User: The target is a DUF1934 domain-containing protein from Gorillibacterium.

Target sequence: MNNKNKVKLTLNSCSNEETICLTYLADRYVKGVNQYFRYTEVEGTGRTVTLLKVGPEEIRVIRQGDIESEQTFAVGEFRPGFYRTEQGTLQLSTQTSLVSVHLEEGLGTVEWAYEMHLAGEFVGKYQLAVLIEEAGLC

Starting minibinder: SKLEEIKKYLSEKLEEAVEKLSKSRSEEEARKLAERKAKLAVSFAESQPPPPINKAEKVFEILIKEALKE

Predicted complex (target, then binder):
């Protein structure tokens, strides 16, 4: 049985000489022009559910659980966001330089690149690529 | 422990923050605040790939700067 509502996400982040590769099993949903990918991260005794919202020109990452956060990425704009734990809340802003979405039937690649600012001060630059594949149903 | 790793990684910056915050509050209050900000900074940096050690330190410095404005 082919089930395109279950996908494998391979997240790659590259900086200098280091590449981080993380793999998740996610639920895929479509609503209007947006595609949604939801997965769970477990770290120690904590849980965080991440929702990756992919629009034609906008990426939004929403996290709920031990971490609550929202970040929006759209080219050429500073967008406000937040990152909240029991220790406090960070006011974030991101200025995005790239959003590239190449999906066919919910499979393919999504890339984005941005600068992260906290309280108006530059924190770092990030580039992420997500490969979305069938979950390997046999 | 996580707190011990944070103290090791940020140890000099943490003590500097406690000293600065102690000018307007008790040392106990200053230490609790600085430790809370340090945990938040490390948590945030670790939640973003790649996990950059210098970004946690930068975030911590920003959080302390904001706390000093109060």
């Amino acid at each position: 049985m082919n089930n395109k509502n279950k996908v494998k996400l391979t997240l790659n982040s590259c900086s200098n000489e280091e590449t981080i590769c993380l793999t998740y099993l996610a639920d895929r949903y479509v609503k209007g022009v947006n595609q949604y990918f939801r997965y769970t991260e477990v770290e120690g005794t904590g849980r965080t559910v991440t929702l990756l919202k992919v629009g034609p020109e906008e990426i939004r990452v929403i996290r709920q659980g031990d971490i609550e956060s929202e970040q929006t990425f759209a080219v050429g704009e500073f967008r406000p966001g937040f990152y909240r734990t029991e220790q406090g809340t960070l006011q974030l802003s991101t200025q995005t330089s790239l959003v590239s979405v190449h999906l066919e039937e919910g499979l393919g690649t999504v890339e984005w690149a941005y600068e992260m600012h906290l309280a108006g001060e530059f924190v770092g630059k990030y580039q992420l690529a997500v490969l979305i594949e069938e979950a390997g149903l046999c | 422990s996580k707190l011990e790793e944070i103290k090791k990684y940020l140890s000099e910056k943490l003590e500097e923050a406690v000293e600065k915050l102690s000018k307007s509050r008790s040392e106990e209050e200053a230490r609790k605040l600085a430790e809370r900000k340090a945990k938040l900074a490390v948590s945030f940096a670790e939640s973003q790939p790649p996990p950059p050690i210098n970004k946690a330190e930068k975030v911590f410095e920003i959080l302390i700067k904001e706390a000093l404005k109060e």

Model: All structures and binding effects here come from computed models of the complex, not from measurements.

User: Does the binder variant with N54E and K55N bind more tightly than the starting design?

Model: Yes, it is predicted to bind more tightly. In the binder's third helix, N54 has no steady partner, whereas E54 hydrogen-bonds to target N16. K55 lies against target V123 and Y126; N55 keeps the V123 contact and hydrogen-bonds to Y126. These bonds may outweigh the contacts that the binder's loop loses with target S13, S15 and I20, though neither replacement can be credited alone. This variant becomes the parent, the design on which further replacements are made.

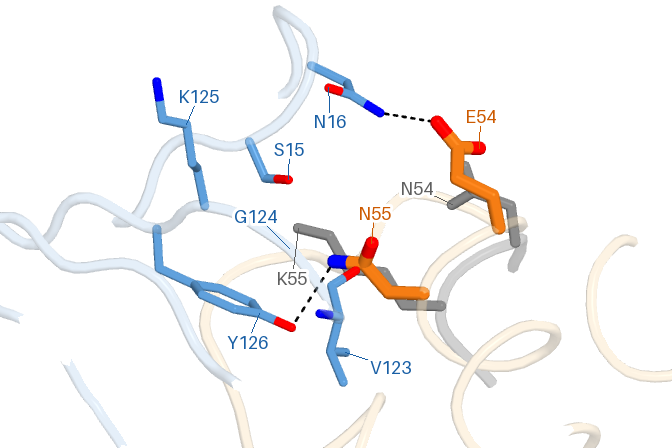
N54E and K55N near target N16, V123 and Y126, with old side chains gray, new ones orange and target residues blue. These views use one predicted model apiece and draw its polar contacts as dashes; the text goes by what most predictions agree on, which may be fewer bonds.

User: Would K58E strengthen the binder's grip?

Model: No, the predicted grip is far weaker. K58, in helix 3, forms a salt bridge with target E121, while the variant cannot be placed on the target with confidence. A likely reason is that glutamate turns an attraction into repulsion between negative charges. The parent stays.

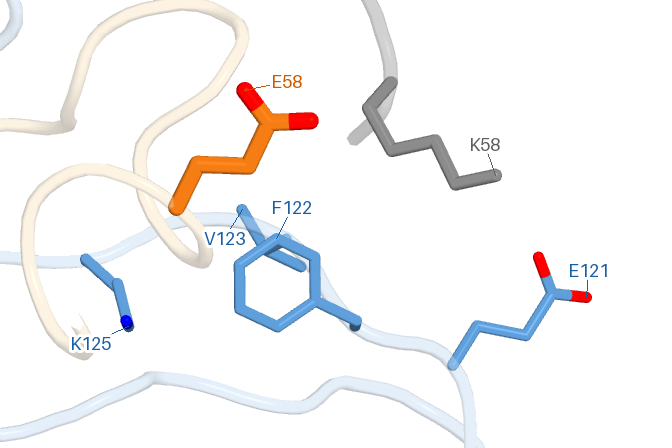
K58E laid onto the parent's pose, beside target E121, F122 and V123.

User: Describe the binding consequence of N55S.

Model: None, as modelled. N55 touches target V123 and hydrogen-bonds to Y126, whereas the shorter serine hardly reaches either. Binder R36 also loses contact with target Q87. The asparagine's hydrogen bond therefore seems dispensable, but serine offers no gain and is not kept.

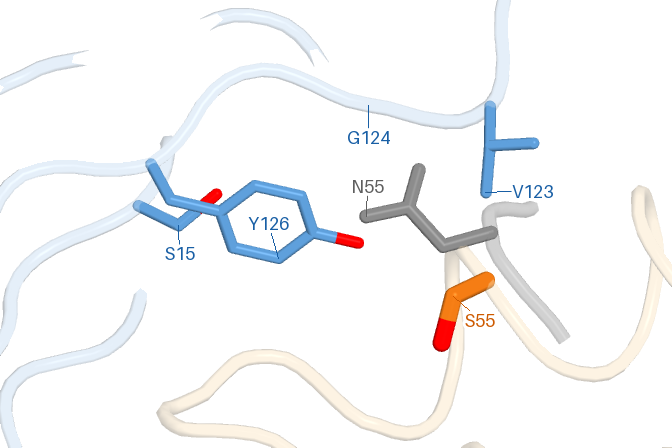
N55S beside target V123 and Y126.

User: I'm deciding whether to order the variant with P50V and V59L. Does it bind better or worse than the parent?

Model: Worse; predicted binding drops. In the binder's loop, V50 retains proline's contacts with target E18 and I20 but loses the backbone hydrogen bond to S15. In helix 3, L59 meets target L118 and V123 just as valine does, and binder L63 gains contact with L118. Proline's rigidity may help position this loop, though the variant does not separate the replacements. The parent is unchanged.

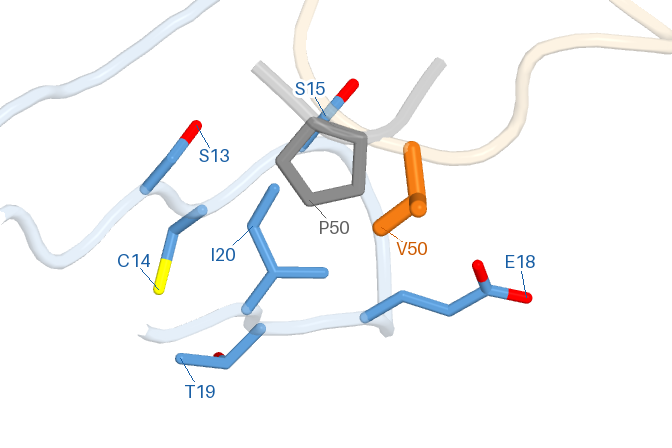
P50V near target S15, E18 and I20.

User: R36Y: good idea or bad idea for binding?

Model: Bad idea by the prediction; binding drops. R36, in helix 2, rests against target Q87. Tyrosine keeps that contact and adds a hydrogen bond to the backbone of target E86. Elsewhere, however, binder E54 loses its bond to target N16, and binder K58 its salt bridge to target E121. The local gain may come at the expense of the overall fit, so R36 stays.

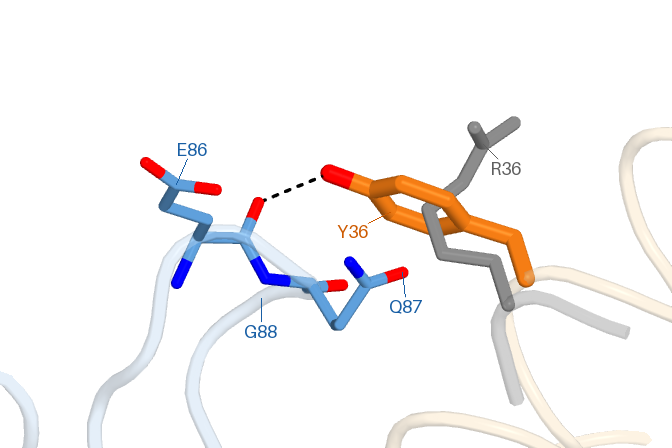
R36Y beside target E86, Q87 and G88.

User: Does the variant with Q48A and I62E bind more tightly than the parent?

Model: No, computed binding is far weaker. In the parent, loop residue Q48 leans on target Y126, and I62 in helix 3 lies against target L118 and E121. The variant has no reliable modelled placement. Alanine shortens the reach toward Y126, while glutamate puts negative charge beside a hydrophobic side chain and another acid. Either could contribute, and neither is kept.

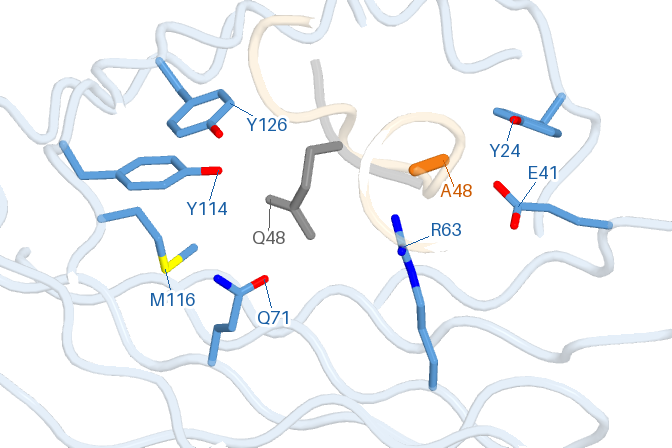
Q48A laid onto the parent's pose, near target Y114, M116 and Y126.

User: Would F44E with P50V strengthen the grip?

Model: No, the pair is expected to weaken it greatly. F44, in helix 2, sits in a hydrophobic patch of target Y83, L90, L92 and M116, while P50 meets target S15, E18 and I20. No trustworthy arrangement emerges for the variant. Burying a charge in that patch is plausibly costly, although the loop replacement may share the blame. The parent stands.

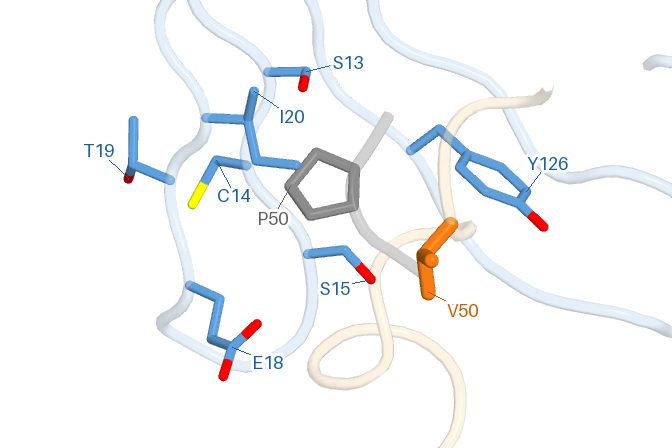
P50V laid onto the parent's pose, near target S15, E18 and I20.

User: What is the consequence of combining R36Q, L40E, F44R and L63Y?

Model: Decline, and a large one in the prediction. In the parent, R36 touches target Q87, while L40, F44 and the helix 3 residue L63 converge on target L90, with L40 and F44 also covering Y83. The variant's position is too uncertain to assign contacts. Charges at 40 and 44 probably suit this nonpolar surface poorly, but no replacement is isolated, and none carries forward.

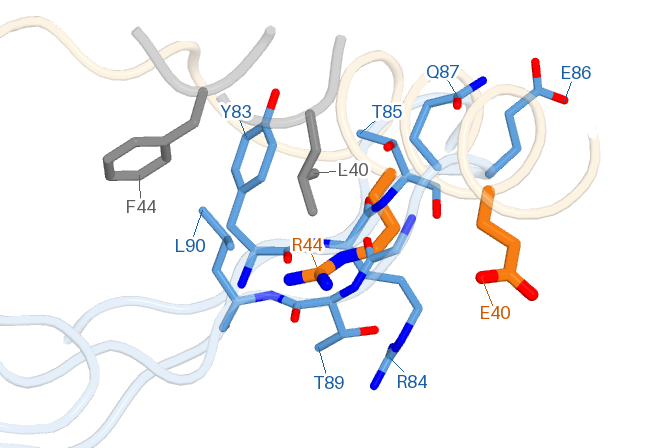
L40E and F44R laid onto the parent's pose, near target Y83, Q87, G88 and L90.

User: If I order K58R, should I expect better or worse binding than the parent's?

Model: Better; predicted binding improves. Arginine preserves lysine's salt bridge with target E121, adds a hydrogen bond to the backbone of F122 and settles against V123. Its broad guanidinium group offers more hydrogen-bond donors, which may let it engage the acid and the strand backbone together. This variant becomes the parent.

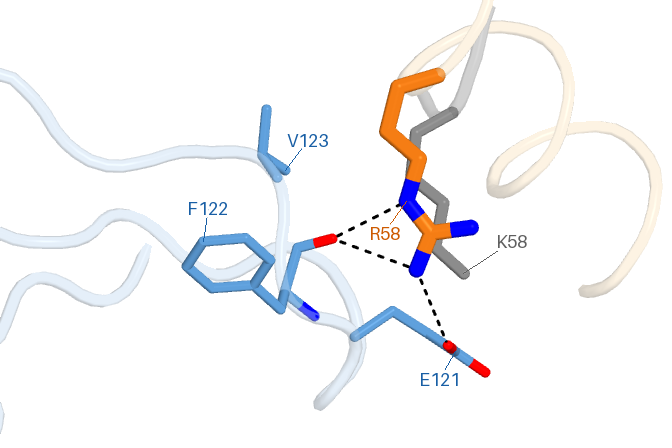
K58R beside target E121, F122 and V123.

User: P50V on its own: good idea or bad idea?

Model: Bad idea in this parent; modelled binding falls. P50 contacts target S13, E18, T19 and I20 and makes a backbone hydrogen bond to S15. Valine only grazes target S13, I20 and Y126. Binder P49 also loses target Y126, although binder V59 gains target L118. The loop seems to sit less snugly without proline here, so the replacement is dropped.

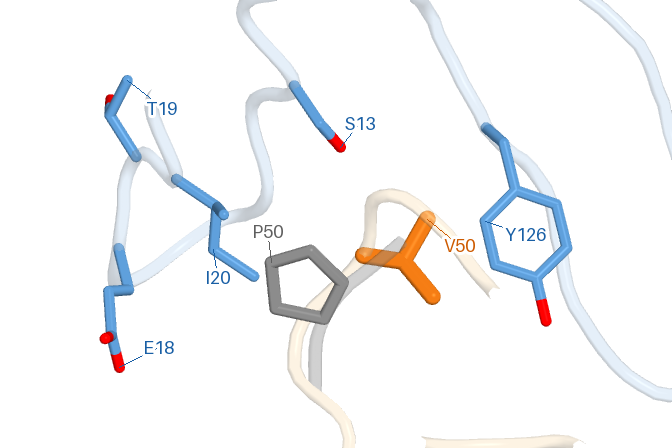
P50V near target S13, I20 and Y126.

User: Does the variant with F44Y, S47H, I53V and L63I bind more tightly than the parent?

Model: Yes, it is computed to bind more tightly. In helix 2, S47 touches only target Y83, whereas H47 hydrogen-bonds to target E43 and Y83 and reaches I67. Y44 keeps the aromatic contact with target Y83, L90 and L92 but loses M116. In helix 3, position 53 has no steady partner before or after, and I63 only brushes target L90 and L118, which leucine contacts more fully. Binder V59 gains target L90, while binder L40 loses target Q87.

Histidine's longer reach and polar ring offer a plausible explanation, but the gain belongs to the whole set, which carries forward.

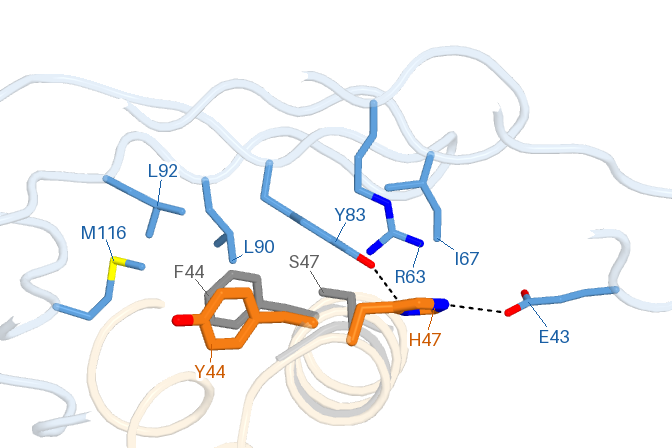
F44Y and S47H among target E43, I67, Y83, L90 and L92.

User: Would P50V with P52S strengthen the grip?

Model: Yes, the pair strengthens predicted binding. V50 gives up proline's backbone hydrogen bond to target S15 but spreads across S13, C14 and S15, as well as E18 and I20. Nearby in the loop, P52 skims target E18, while S52 has no steady contact. Binder Q48 gains target Y126, and binder N55 shifts from Y126 to V123; binder P49 and V59 lose target S13 and L90, respectively.

Since P50V alone does worse in an earlier parent, its effect seems to depend on its surroundings. Serine may loosen the loop enough for valine to settle, or the newly inherited replacements may matter. This is the new parent.

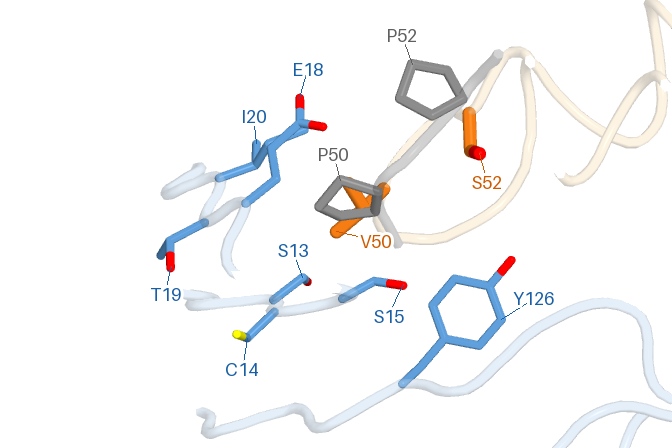
P50V and P52S near target S13, C14, S15, E18 and I20.

User: Give me a verdict on the binding consequence of V59I with I62R.

Model: None, going by the prediction. I59 adds target L90 to valine's contacts with L118 and V123. R62 lies against target L118 and E121 as isoleucine does, perhaps using its hydrocarbon stem. Binder S52 gains a hydrogen bond to target N16, and binder N55 bonds to S15 and N16 but leaves V123. Binder K65 loses its salt bridge to target E121. Gains and losses may cancel, and the parent stays.

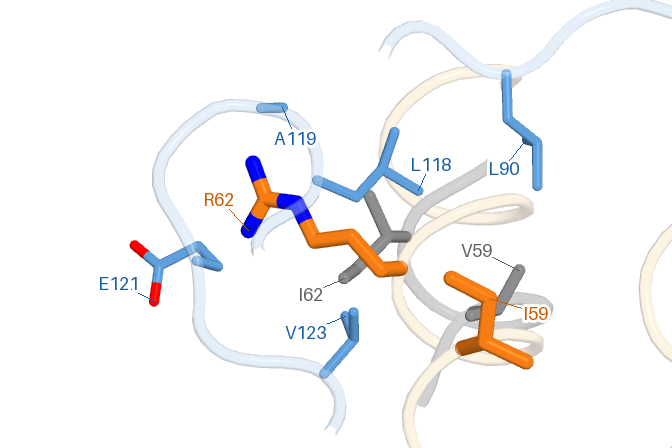
V59I and I62R beside target L90, L118, E121 and V123.

User: I'm considering ordering K2Q. Is it better or worse than the parent?

Model: Neither; expected binding is about the same. In helix 1, lysine and glutamine alike make only glancing contact with target E18, which may be why the charge matters little. Binder E66 gains contact with target A119, while binder N55 loses target V123. K2 is retained.

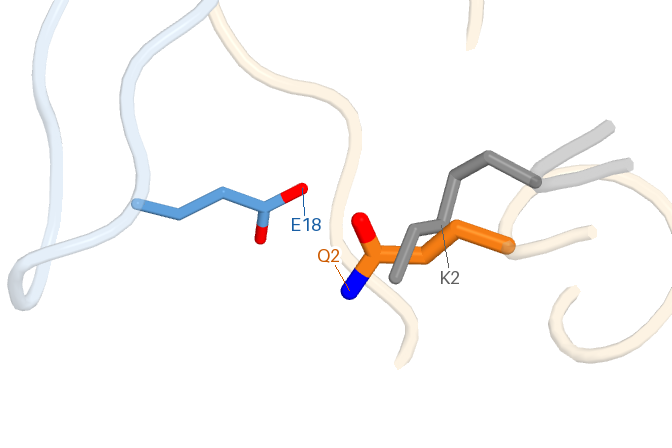
K2Q beside target E18.

User: H47M with R58G: good idea or bad idea?

Model: Neither, really. Modelled binding holds steady. M47 keeps histidine's contacts with target R63, I67 and Y83, including the backbone hydrogen bond to R63, and trades the hydrogen bond to Y83 for contact with target E43. G58 loses arginine's contacts with target F122 and V123, and binder N55 also leaves V123. Methionine might offset a loss at 58, or both replacements might be nearly neutral. The parent remains.

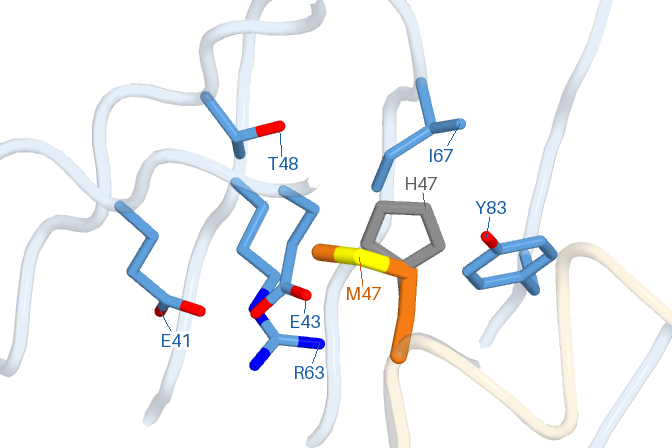
H47M among target E43, R63, I67 and Y83.

User: Does the L3I variant bind more tightly than the parent?

Model: Yes, tighter binding is predicted. Neither leucine nor isoleucine at this helix 1 position has a steady target contact, so the contacts do not explain the gain. The variant becomes the parent.

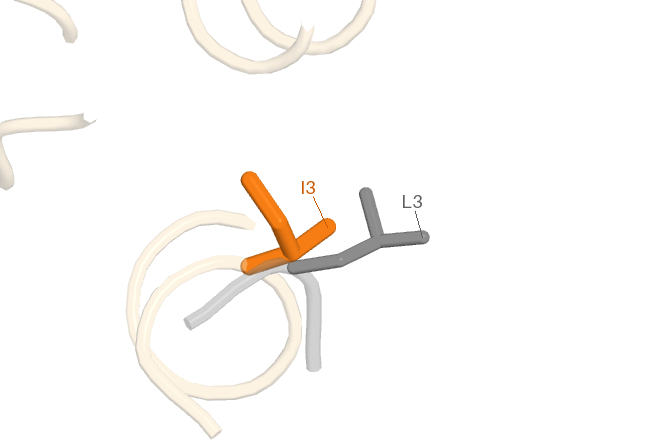
L3I, with no target residue close enough to be drawn.

User: Would R36S with E66Q strengthen the grip?

Model: No, computed binding stays roughly where it is. R36 only brushes target Q87 in this parent, and serine hydrogen-bonds to it. In helix 3, E66 and Q66 both scarcely reach target A119. The added hydrogen bond may do little more than replace one to water. Neither replacement is kept.

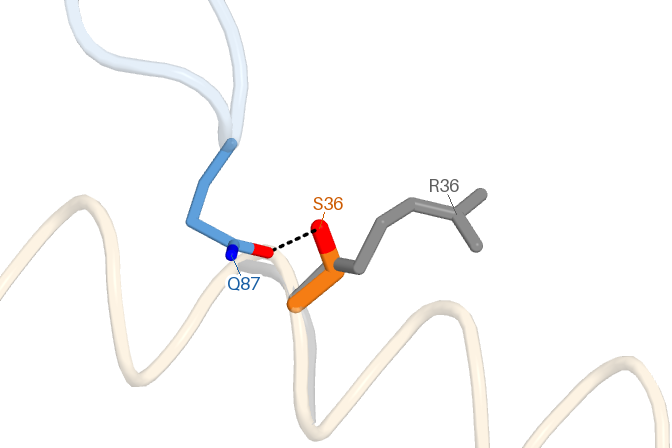
R36S beside target Q87.

User: Which design comes out best, and what does this target want from a binder?

Model: The best design is: SKIEEIKKYLSEKLEEAVEKLSKSRSEEEARKLAERKAKLAVSYAEHQPVPSVENAERVFEIIIKEALKE

It carries L3I, F44Y, S47H, P50V, P52S, I53V, N54E, K55N, K58R and L63I. Its predicted binding is far better than the starting design's, and its interface is modelled with confidence.

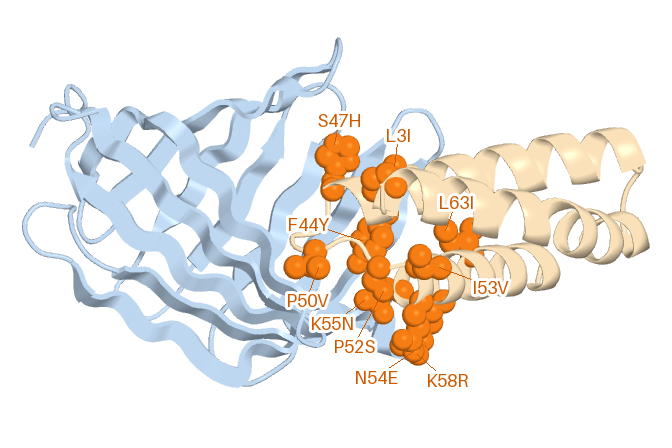
The final complex, with the target pale blue, the binder pale orange and side chains that differ from the start as orange spheres.

The predictions favor a hydrophobic center, with binder L40 and an aromatic residue at 44 covering target Y83 and L90, and aliphatic residues at 59 and 63 facing target L118, V123 and L90. Beside it, binder S43 hydrogen-bonds to target Y83, and histidine at 47, or possibly methionine, reaches target R63 and I67.

Along target E121 to V123, they favor a small polar residue at binder position 55, arginine over lysine at 58, and a side chain with some hydrocarbon length at 62, with K65 supplying a salt bridge. The binder's loop should lie closely against target S13, S15 and I20, with proline or valine at 50 depending on the surrounding sequence.

The predictions argue against acids facing target E121 and charges in the hydrophobic center, although apart from K58E that evidence comes from combined replacements. They also caution against counting on a new hydrogen bond near target Q87, which here brings no gain in predicted binding.